The surface this nanobody covered on RelE, a bacterial toxin, was largely made of loops, bordered by short stretches of strand and helix. It mixed exposed backbone and hydrophobic side chains with many charged groups, especially arginines. All structures and binding effects described here came from computation, and none was measured.

Target sequence: MSRRIVFRPEAEDDVLEVRQWYESRRAGLGNEFGQAVDALMTRIGANPFLFQRVHLETRRAVLSDFPYAIYFRPTDDEIVVLAVHGRQDPSRWRTRA

Starting nanobody: QVQLVESGGGLVQAGGSLRLSCAASGSIFSDYHFGWYRQAPGKQRELVAVITSSGRTDYADSVEGRSTISSDNAKNTVYLQLSSLKPEDTAVYYCNADLVEANDDAEDYDYWGQGTQVTVSS

Folding the sequences together gives this model.
């Protein structure tokens, strides 16, 4: 049985912010970003431990078509999504770990 | 493992242009997103431009319309063309390679060059 996926509020805000930015660049591009996040979350749900650990139990999955990564922590029964952001400053997601 | 070496920086007059190069060795180019970042004295490092492993490009608002990121897979090189340069573009520019399909607890997942200085005089 796969783990339940839970987005922290800050990670939901990350996704909305990035979707809005892409939509301002081109109509529909925000939806493409959201679909890429959903597809990567499906891969994470199938096997979260295949993804590189970047700090303590926090792991990182990179979107293939967008320069963003999903930061998450698997627990016994959940995959907790902490952040979705580009590689600018690693401390931005560590405060949410 | 990937090694990144930037070149093409230097002193240029405002309104001028520069092309920065990033030679990437030790990698399959399609495995990485490549990006250019910059850091001015006393400021945080900021994204300038990125090209994804699939070829999509994104630009920071501050350089939109006057910068182009591109890649030459045959030469394993990523380029950043900057035009209409302004004194506020003065910074050390860094090349970055970010591994897309990291599937192990590998020690490193991103790589940085040593940087190349760009100085824009008025």
């Amino acid at each position: 049985m796969s783990r339940r996926i839970v987005f922290r509020p800050e990670a939901e805000d990350d996704v909305l912010e990035v979707r809005q930015w892409y939509e301002s660049r081109r109509a529909g591009l925000g939806n493409e970003f959201g679909q890429a996040v959903d597809a990567l979350m499906t891969r994470i749900g199938a096997n979260p431990f295949l993804f590189q650990r970047v700090h303590l139990e926090t792991r990182r999955a990179v979107l293939s078509d967008f320069p963003y990564a999903i930061y998450f922590r698997p627990t016994d029964d959940e995959i907790v999504v902490l952040a979705v952001h580009g590689r600018q400053d690693p401390s931005r997601w560590r405060t949410r770990a | 493992q990937v090694q990144l070496v930037e070149s093409g920086g230097g002193l240029v007059q405002a309104g001028g242009s520069l092309r920065l190069s990033c030679a990437a060795s030790g990698s399959i180019f399609s495995d990485y997103h490549f990006g250019w970042y910059r850091q001015a004295p006393g400021k945080q490092r900021e994204l300038v431009a990125v090209i994804t492993s699939s070829g999509r490009t994104d630009y920071a608002d501050s350089v939109e319309g006057r910068s182009t990121i591109s890649s030459d897979n045959a030469k394993n090189t990523v380029y950043l063309q900057l035009s209409s340069l302004k004194p506020e573009d003065t910074a050390v520019y860094y090349c970055n390679a970010d591994l897309v399909e990291a599937n192990d607890d590998a020690e490193d997942y991103d790589y940085w060059g040593q940087g190349t200085q760009v100085t824009v005089s008025s």

Residues are numbered sequentially along each chain, not by an antibody scheme. At the start, the binder's CDR1 and CDR2 loops lay against the target's Leu63–Pro67 loop, while CDR3 reached across to the target's Gln52 and Arg60. A script chose the mutations, all in the binder, and each variant was built on and compared with the baseline, the best design up to that point.

## Variant 1: D58L/N103T

Given D58L/N103T, the variant was expected to fall short of the baseline in binding RelE. In CDR2, Asp58 had rested against the target's Trp21, Tyr22 and Pro67 and hydrogen-bonded to Tyr22, which a leucine side chain cannot do. CDR3's Asn103 had only grazed the target's Leu50. The new complex could not be modelled reliably, and neither mutation could be singled out.

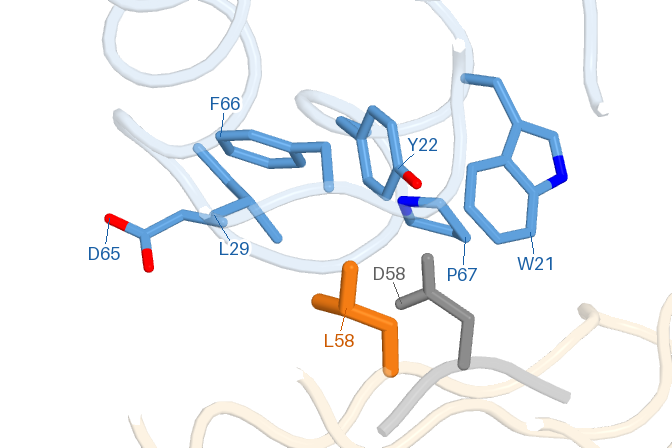
D58L near the target's Trp21, Tyr22 and Pro67, with the old side chain gray, the new one orange and target residues blue. Dashes in these pictures mark polar contacts in a single prediction; the description keeps to bonds found in a majority of the models.

## Variant 2: S54A/D58L

Introducing S54A/D58L was predicted to lower binding. Besides replacing Asp58, it removed the hydroxyl with which CDR2's Ser54 had hydrogen-bonded to the target's Asp65. Losing these polar links might have mattered, but the modelled position was too uncertain to tell. The starting design remained the baseline.

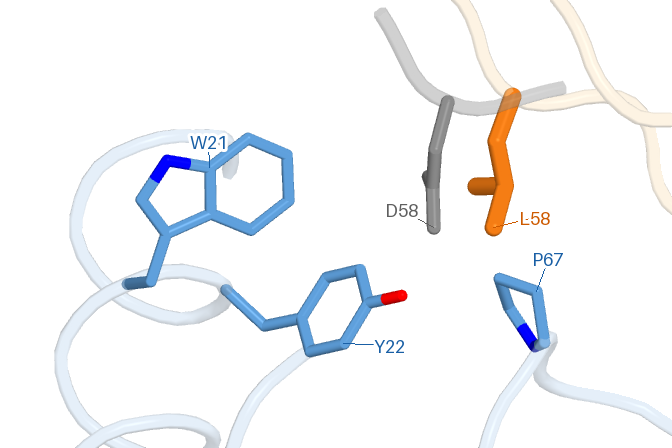
D58L beside the target's Trp21, Tyr22 and Pro67.

## Variant 3: T52L

Once T52L was in the sequence, computed affinity was far lower. CDR2's Thr52 had nestled against the target's Phe66 and Pro67. Leucine is longer and lacks the hydroxyl, so it may have fitted that space poorly, although no dependable arrangement emerged to confirm this.

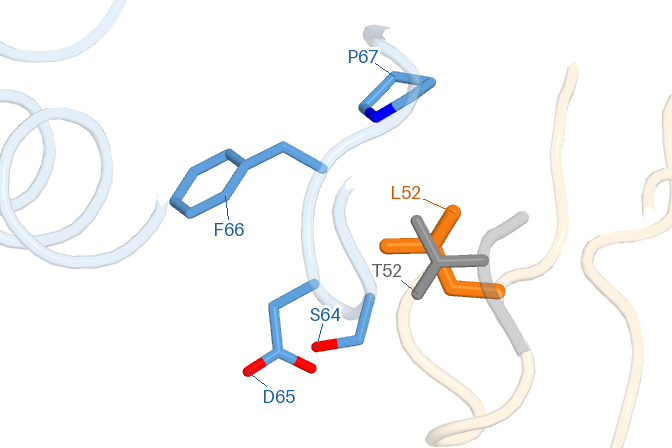
T52L against the target's Ser64–Pro67 stretch.

## Variant 4: L99F/Y109G

With L99F/Y109G in CDR3, the predicted verdict on binding was worse. Phe99, like the leucine before it, only brushed the target's Val62. Glycine gave up Tyr109's contacts with the target's Gln52, Val54 and Arg60. The binder picked up contacts with the target's Phe51 and Arg87, but its Glu101 lost a salt bridge to Arg43. The missing ring seemed the likelier cause.

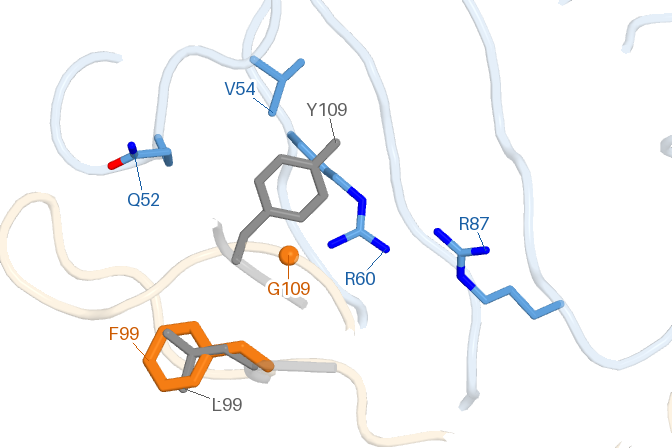
L99F/Y109G with the target's Gln52, Val54, Arg60 and Arg87.

## Variant 5: Y109L

Judged against the baseline, Y109L conferred diminished binding in the prediction. The model could not place this variant with confidence, but the single change suggested that hydrophobicity alone was insufficient. Tyrosine's broad, flat ring probably covered the target's Gln52, Val54 and Arg60 in a way that leucine could not.

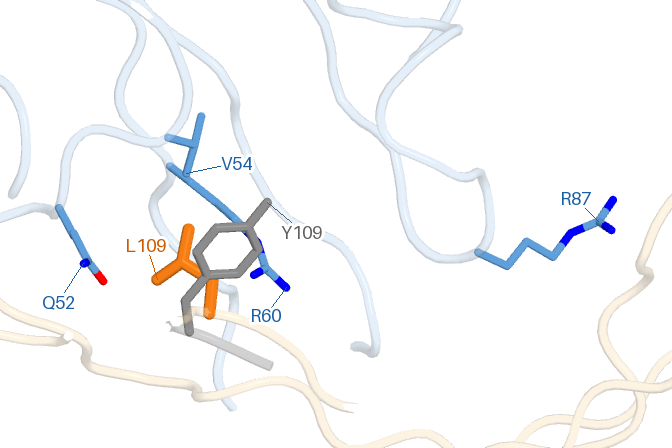
Y109L near the target's Gln52, Val54 and Arg60.

## Variant 6: S54A/A106D

If tested, S54A/A106D was expected to come out ahead of the baseline. Ala54 traded serine's hydrogen bond for simple contact with the target's Asp65, and Asp106 kept alanine's backbone bond to the target's Gln52. Nearby in CDR3, Ala102 and Asn103 gained backbone hydrogen bonds to Gln52, and Asp104 bonded to the backbone of the target's Arg53. A better-seated CDR3 may have explained the gain, and both mutations were carried forward.

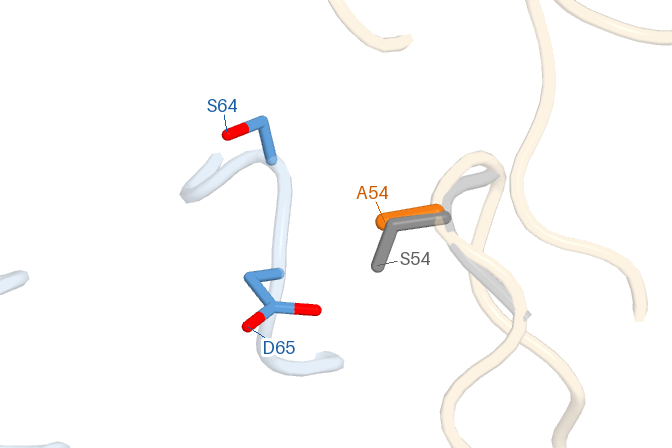
S54A beside the target's Ser64 and Asp65.

## Variant 7: N103T

Given N103T, the variant was predicted to surpass the baseline in binding, and it became the new baseline. Thr103 made the same backbone hydrogen bond to the target's Gln52 as asparagine had, so the contacts did not explain the gain. Threonine's branched side chain might have steadied the loop.

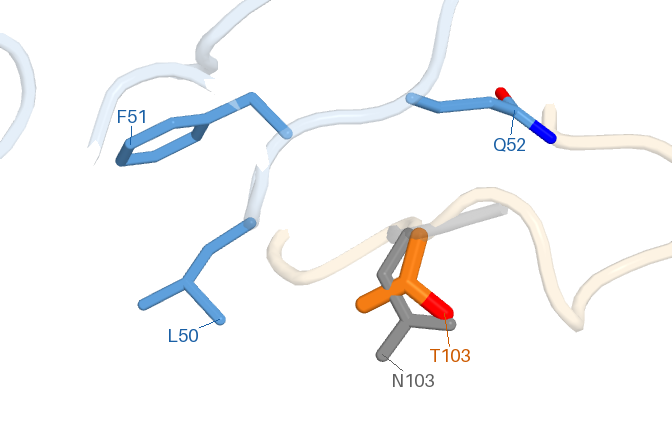
N103T alongside the target's Leu50, Phe51 and Gln52.

## Variant 8: D58L

Introducing D58L alone lowered predicted binding. Leu58 still lay against the target's Trp21 and Pro67, but lost both the contact and the hydrogen bond with Tyr22. In this background, the extra hydrophobic surface apparently did not repay that loss, and Asp58 stayed.

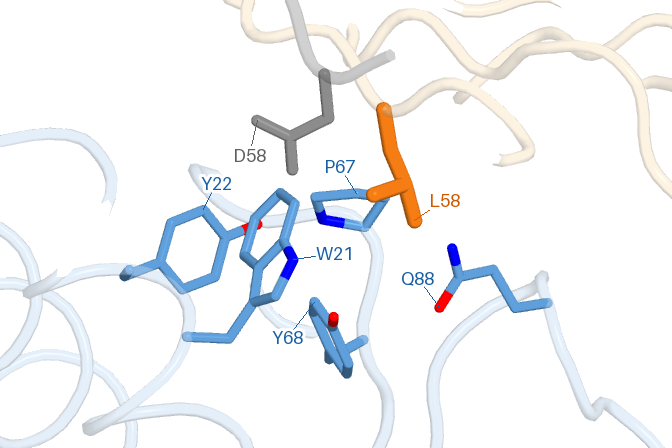
D58L among the target's Trp21, Tyr22, Pro67, Tyr68 and Gln88.

## Variant 9: R56I/T103S

Once R56I/T103S was in place, modelled affinity dropped sharply. CDR2's Arg56, though close to the target's like-charged Arg26, had formed a salt bridge with Glu32, bonded to the backbone of Asp65 and touched Phe66. Isoleucine kept only the Phe66 contact. Ser103 lost the backbone bond to the target's Gln52, and the binder's Asp61 lost its salt bridge to Arg25. A new bond from the binder's Thr52 to the Asp65 backbone evidently did not compensate, and either mutation could have been costly.

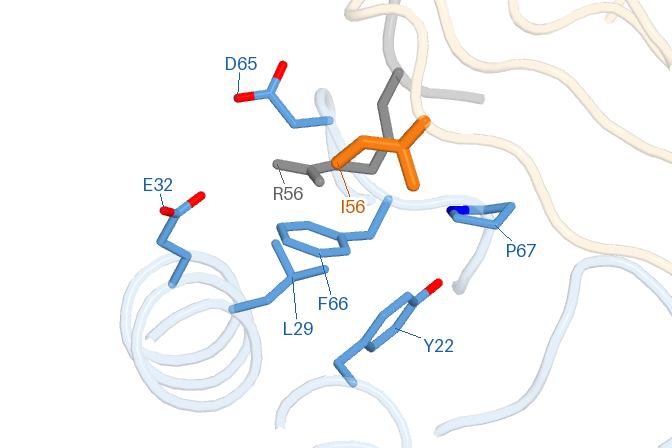
R56I near the target's Glu32, Asp65 and Phe66.

## Variant 10: D98K/Y109D

For D98K/Y109D, the computed binding verdict was much worse. CDR3's Asp98 had paired with the target's Arg60, and lysine put a positive charge there instead. Asp109 and the binder's Asp110 formed their own salt bridges to Arg60, but tyrosine's contact with the target's Val54 disappeared, as did Thr103's bond to the target's Gln52. The new ion pairs seemed unable to offset the repulsion and the lost ring.

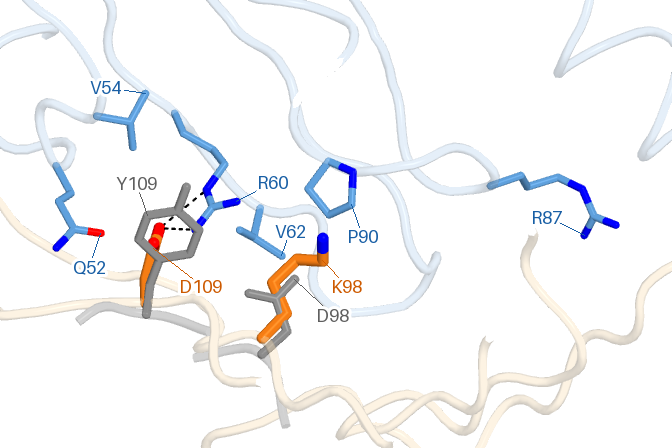
D98K/Y109D around the target's Gln52, Val54, Arg60 and Val62.

## Variant 11: H33Q/T52S

Judged against the baseline, H33Q/T52S was predicted to bind far more weakly. In CDR1, Gln33 preserved histidine's hydrogen bond to the backbone of the target's Leu63 but no longer touched Ser64. Where Thr52 had met the target's Asp65, Phe66 and Pro67, serine reached only Phe66. The binder's Asp61 also lost its salt bridge. Both mutations thinned the contact with the same target loop, a plausible shared cause.

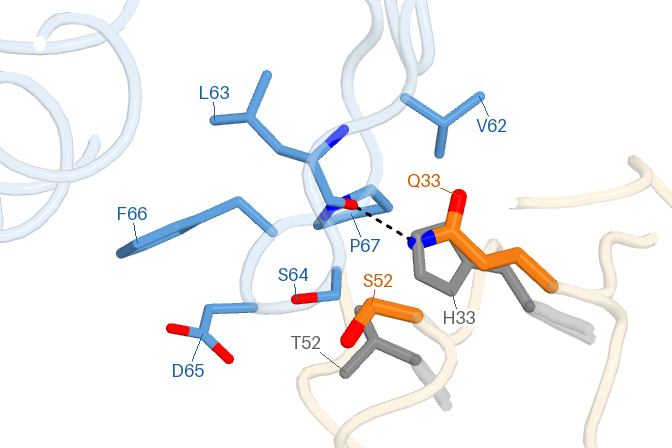
H33Q/T52S along the target's Val62–Pro67 stretch.

## Variant 12: T52L/V100L

If tested, T52L/V100L was expected to finish far behind the baseline. Leu52 retained threonine's partners, but the binder's Ala54, Arg56 and Asp58 lost their respective links to the target's Asp65, Glu32 and Trp21, as though extra bulk had displaced CDR2. In CDR3, Leu100 kept valine's contact with the target's Val62 but not with Ser64. The result echoed T52L alone, leaving the effect of V100L unclear.

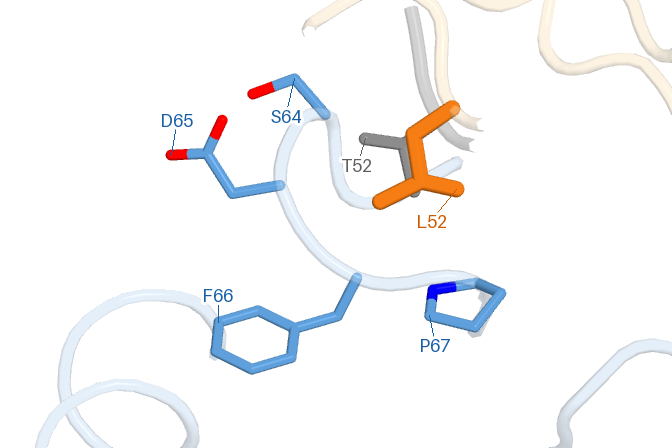
T52L beside the target's Asp65, Phe66 and Pro67.

## Variant 13: S53V/A54L

Given S53V/A54L, the variant was expected to bind better than the baseline. Val53 settled onto the target's Ser64, which serine had only skimmed, and Leu54 extended alanine's contact with Asp65 to include Ser64. The binder's Val100 left Ser64, while framework Tyr37 gained a hydrogen bond to the backbone of the target's Arg87. Larger nonpolar side chains probably covered this loop more fully, polar though its residues were. The pair joined the baseline.

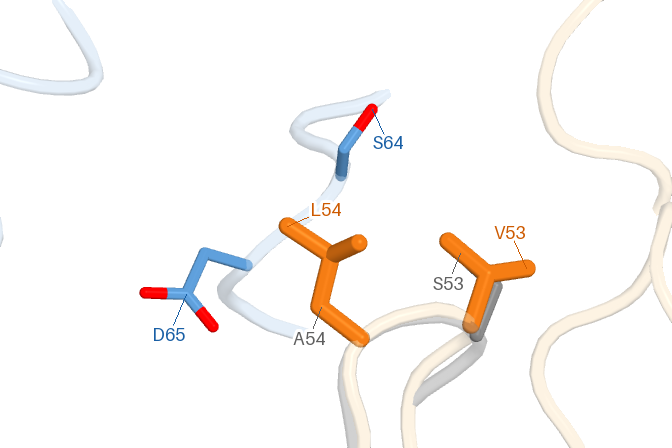
S53V/A54L over the target's Ser64 and Asp65.

## Variant 14: R56H/D108R

Introducing R56H/D108R was predicted to leave binding about the same. His56 gave up arginine's salt bridges to the target's Glu32 and Asp65 and its bond to the Asp65 backbone, resting instead against Tyr22 and Phe66. CDR3's residue 108 had only marginal contact with the target's Gln52 either way. Aromatic contact may have made up for the lost charge pairing, but the baseline kept Arg56 and Asp108.

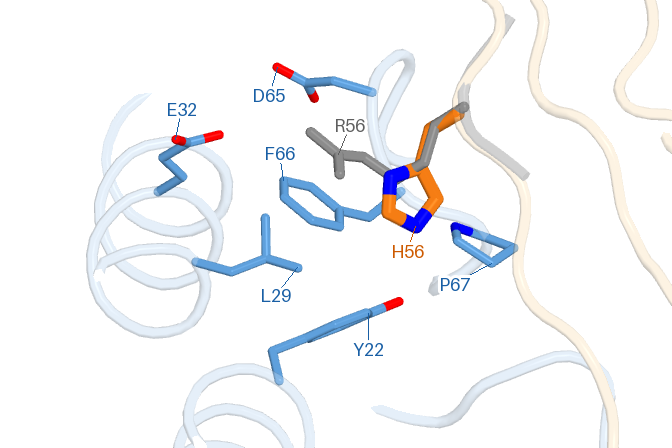
R56H among the target's Tyr22, Glu32, Asp65 and Phe66.

## Variant 15: T52S/L54S

Once T52S/L54S was in the sequence, predicted affinity was much lower. Ser52 lost threonine's hold on the target's Asp65–Pro67 stretch and merely skirted Ser64 and Asp65. Ser54 regained its original hydrogen bond to Asp65 at the expense of leucine's broader contact, and the binder's Val100 returned to Ser64. Shrinking both side chains probably left CDR2 too loosely fitted.

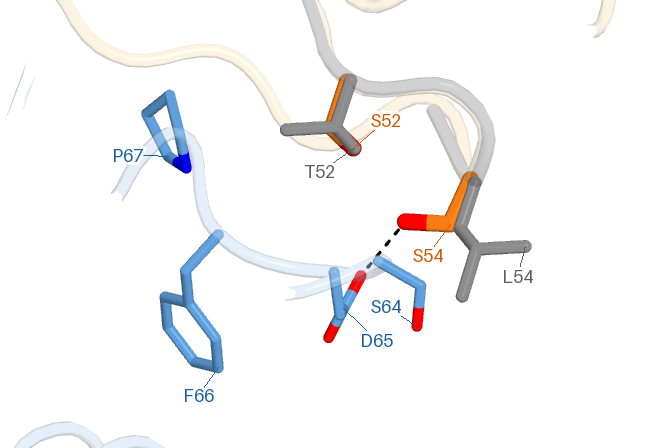
T52S/L54S facing the target's Ser64–Pro67 stretch.

## Variant 16: F34Y/D58L

With F34Y/D58L in the binder, the predicted verdict was improved binding, and both mutations were kept. CDR1's residue 34 made no lasting contact with the target before or after. Leu58 again gave up the target's Tyr22, but this time reached Gln88 as well as Trp21 and Pro67, while the binder's Tyr37 gained contact with Pro90. D58L alone had been predicted to weaken an earlier baseline, so Tyr34 or the intervening CDR2 mutations may have altered how the binder sat.

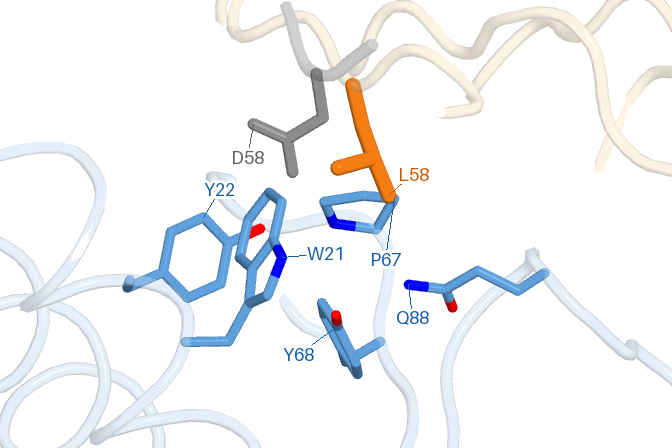
D58L with the target's Trp21, Tyr22, Pro67 and Gln88.

## Variant 17: T103M/Y109D

Judged against the baseline, T103M/Y109D conferred greatly diminished binding in the model. Thr103 had bonded through its backbone to the target's Gln52, and Tyr109 had covered the target's Gln52, Val54 and Arg60. No trustworthy structure showed what the replacements did, though the result fitted the earlier losses when that ring was removed.

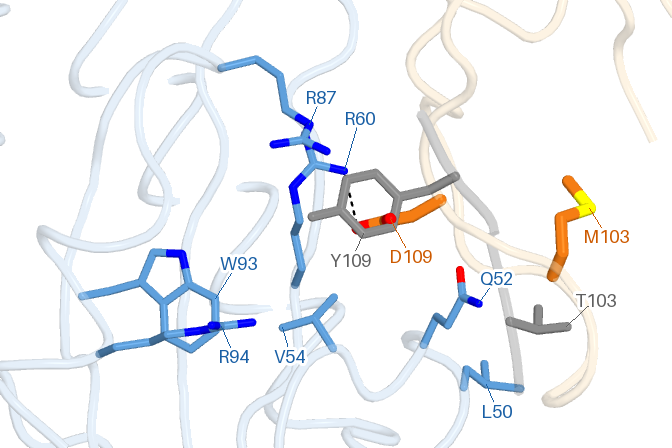
T103M/Y109D near the target's Leu50, Gln52, Val54 and Arg60.

## Variant 18: L58Y

If tested, L58Y was expected to come out behind the baseline. Tyrosine kept leucine's contact with the target's Pro67 but lost Trp21 and Gln88. The binder's Thr52 also slipped off Pro67, although its Asp61 regained the salt bridge to the target's Arg25. The ring was perhaps too large or rigid for this space, and Leu58 stayed.

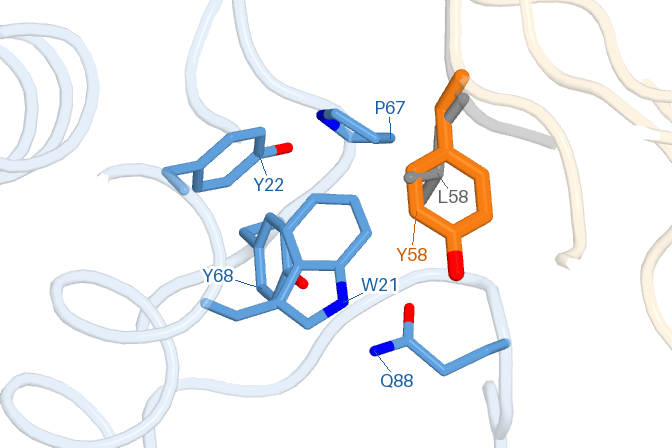
L58Y among the target's Trp21, Pro67 and Gln88.

## Variant 19: T52S/E101D

Given T52S/E101D, the variant was predicted to fall far short of the baseline in binding. Ser52 still touched the target's Phe66 and Pro67 and bonded to the Asp65 backbone, while CDR3's Asp101 preserved glutamate's salt bridge to the target's Arg43. Elsewhere, some contacts formed, but the binder's Tyr37, Leu54 and Leu58 lost the target's Pro90, Ser64 and Gln88, respectively. This reshuffling did not clearly account for so large a drop.

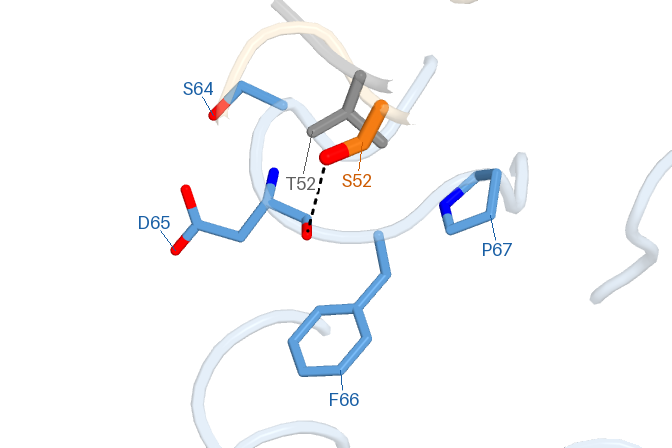
T52S against the target's Ser64–Pro67 stretch.

## The resulting design

The best design was variant 16, carrying F34Y/S53V/S54L/D58L/N103T/A106D relative to the start. It was predicted to bind far better than the starting nanobody, with a confidently modelled interface.

Its sequence: QVQLVESGGGLVQAGGSLRLSCAASGSIFSDYHYGWYRQAPGKQRELVAVITVLGRTLYADSVEGRSTISSDNAKNTVYLQLSSLKPEDTAVYYCNADLVEATDDDEDYDYWGQGTQVTVSS

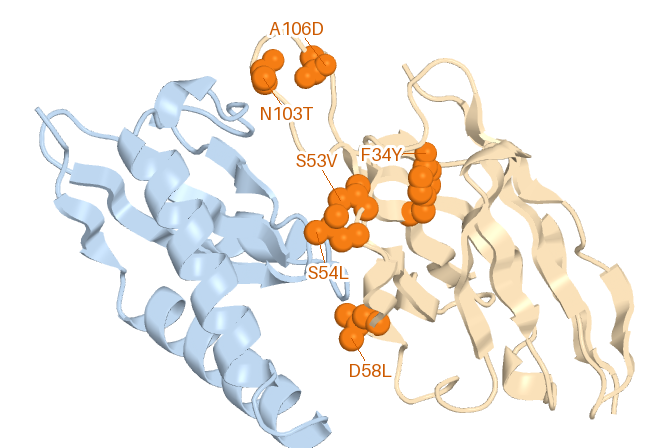
The whole final complex, with the target pale blue, the binder pale orange and side chains that differ from the start shown as orange spheres.

## What RelE wants from a binder

The predictions favored a close fit over the target's Leu63–Pro67 loop, with binder His33 bonding to its backbone, Thr52 against it, and nonpolar Val53 and Leu54 covering Ser64 and Asp65. Position 52 appeared especially sensitive to size. Leucine scored badly there, as did every variant with serine, although serine was never tried alone. Position 56 suited arginine, facing the target's Glu32 and Asp65, and seemed to tolerate histidine. At 58, leucine was favored only in the later background and together with Tyr34.

In CDR3, the predictions favored Tyr109 across the target's Gln52, Val54 and Arg60, and Thr103 within a loop whose backbone bonded to Gln52. Acidic side chains met the target's arginines: Asp98 paired with Arg60 and Arg87, Glu101 with Arg43, Asp104 with Arg59 and Asp110 with Arg87. The changes to avoid, on these predictions, were resizing Thr52, removing the ring at 109 and enlarging 58 to tyrosine, and probably also placing isoleucine at 56 or a positive charge at 98.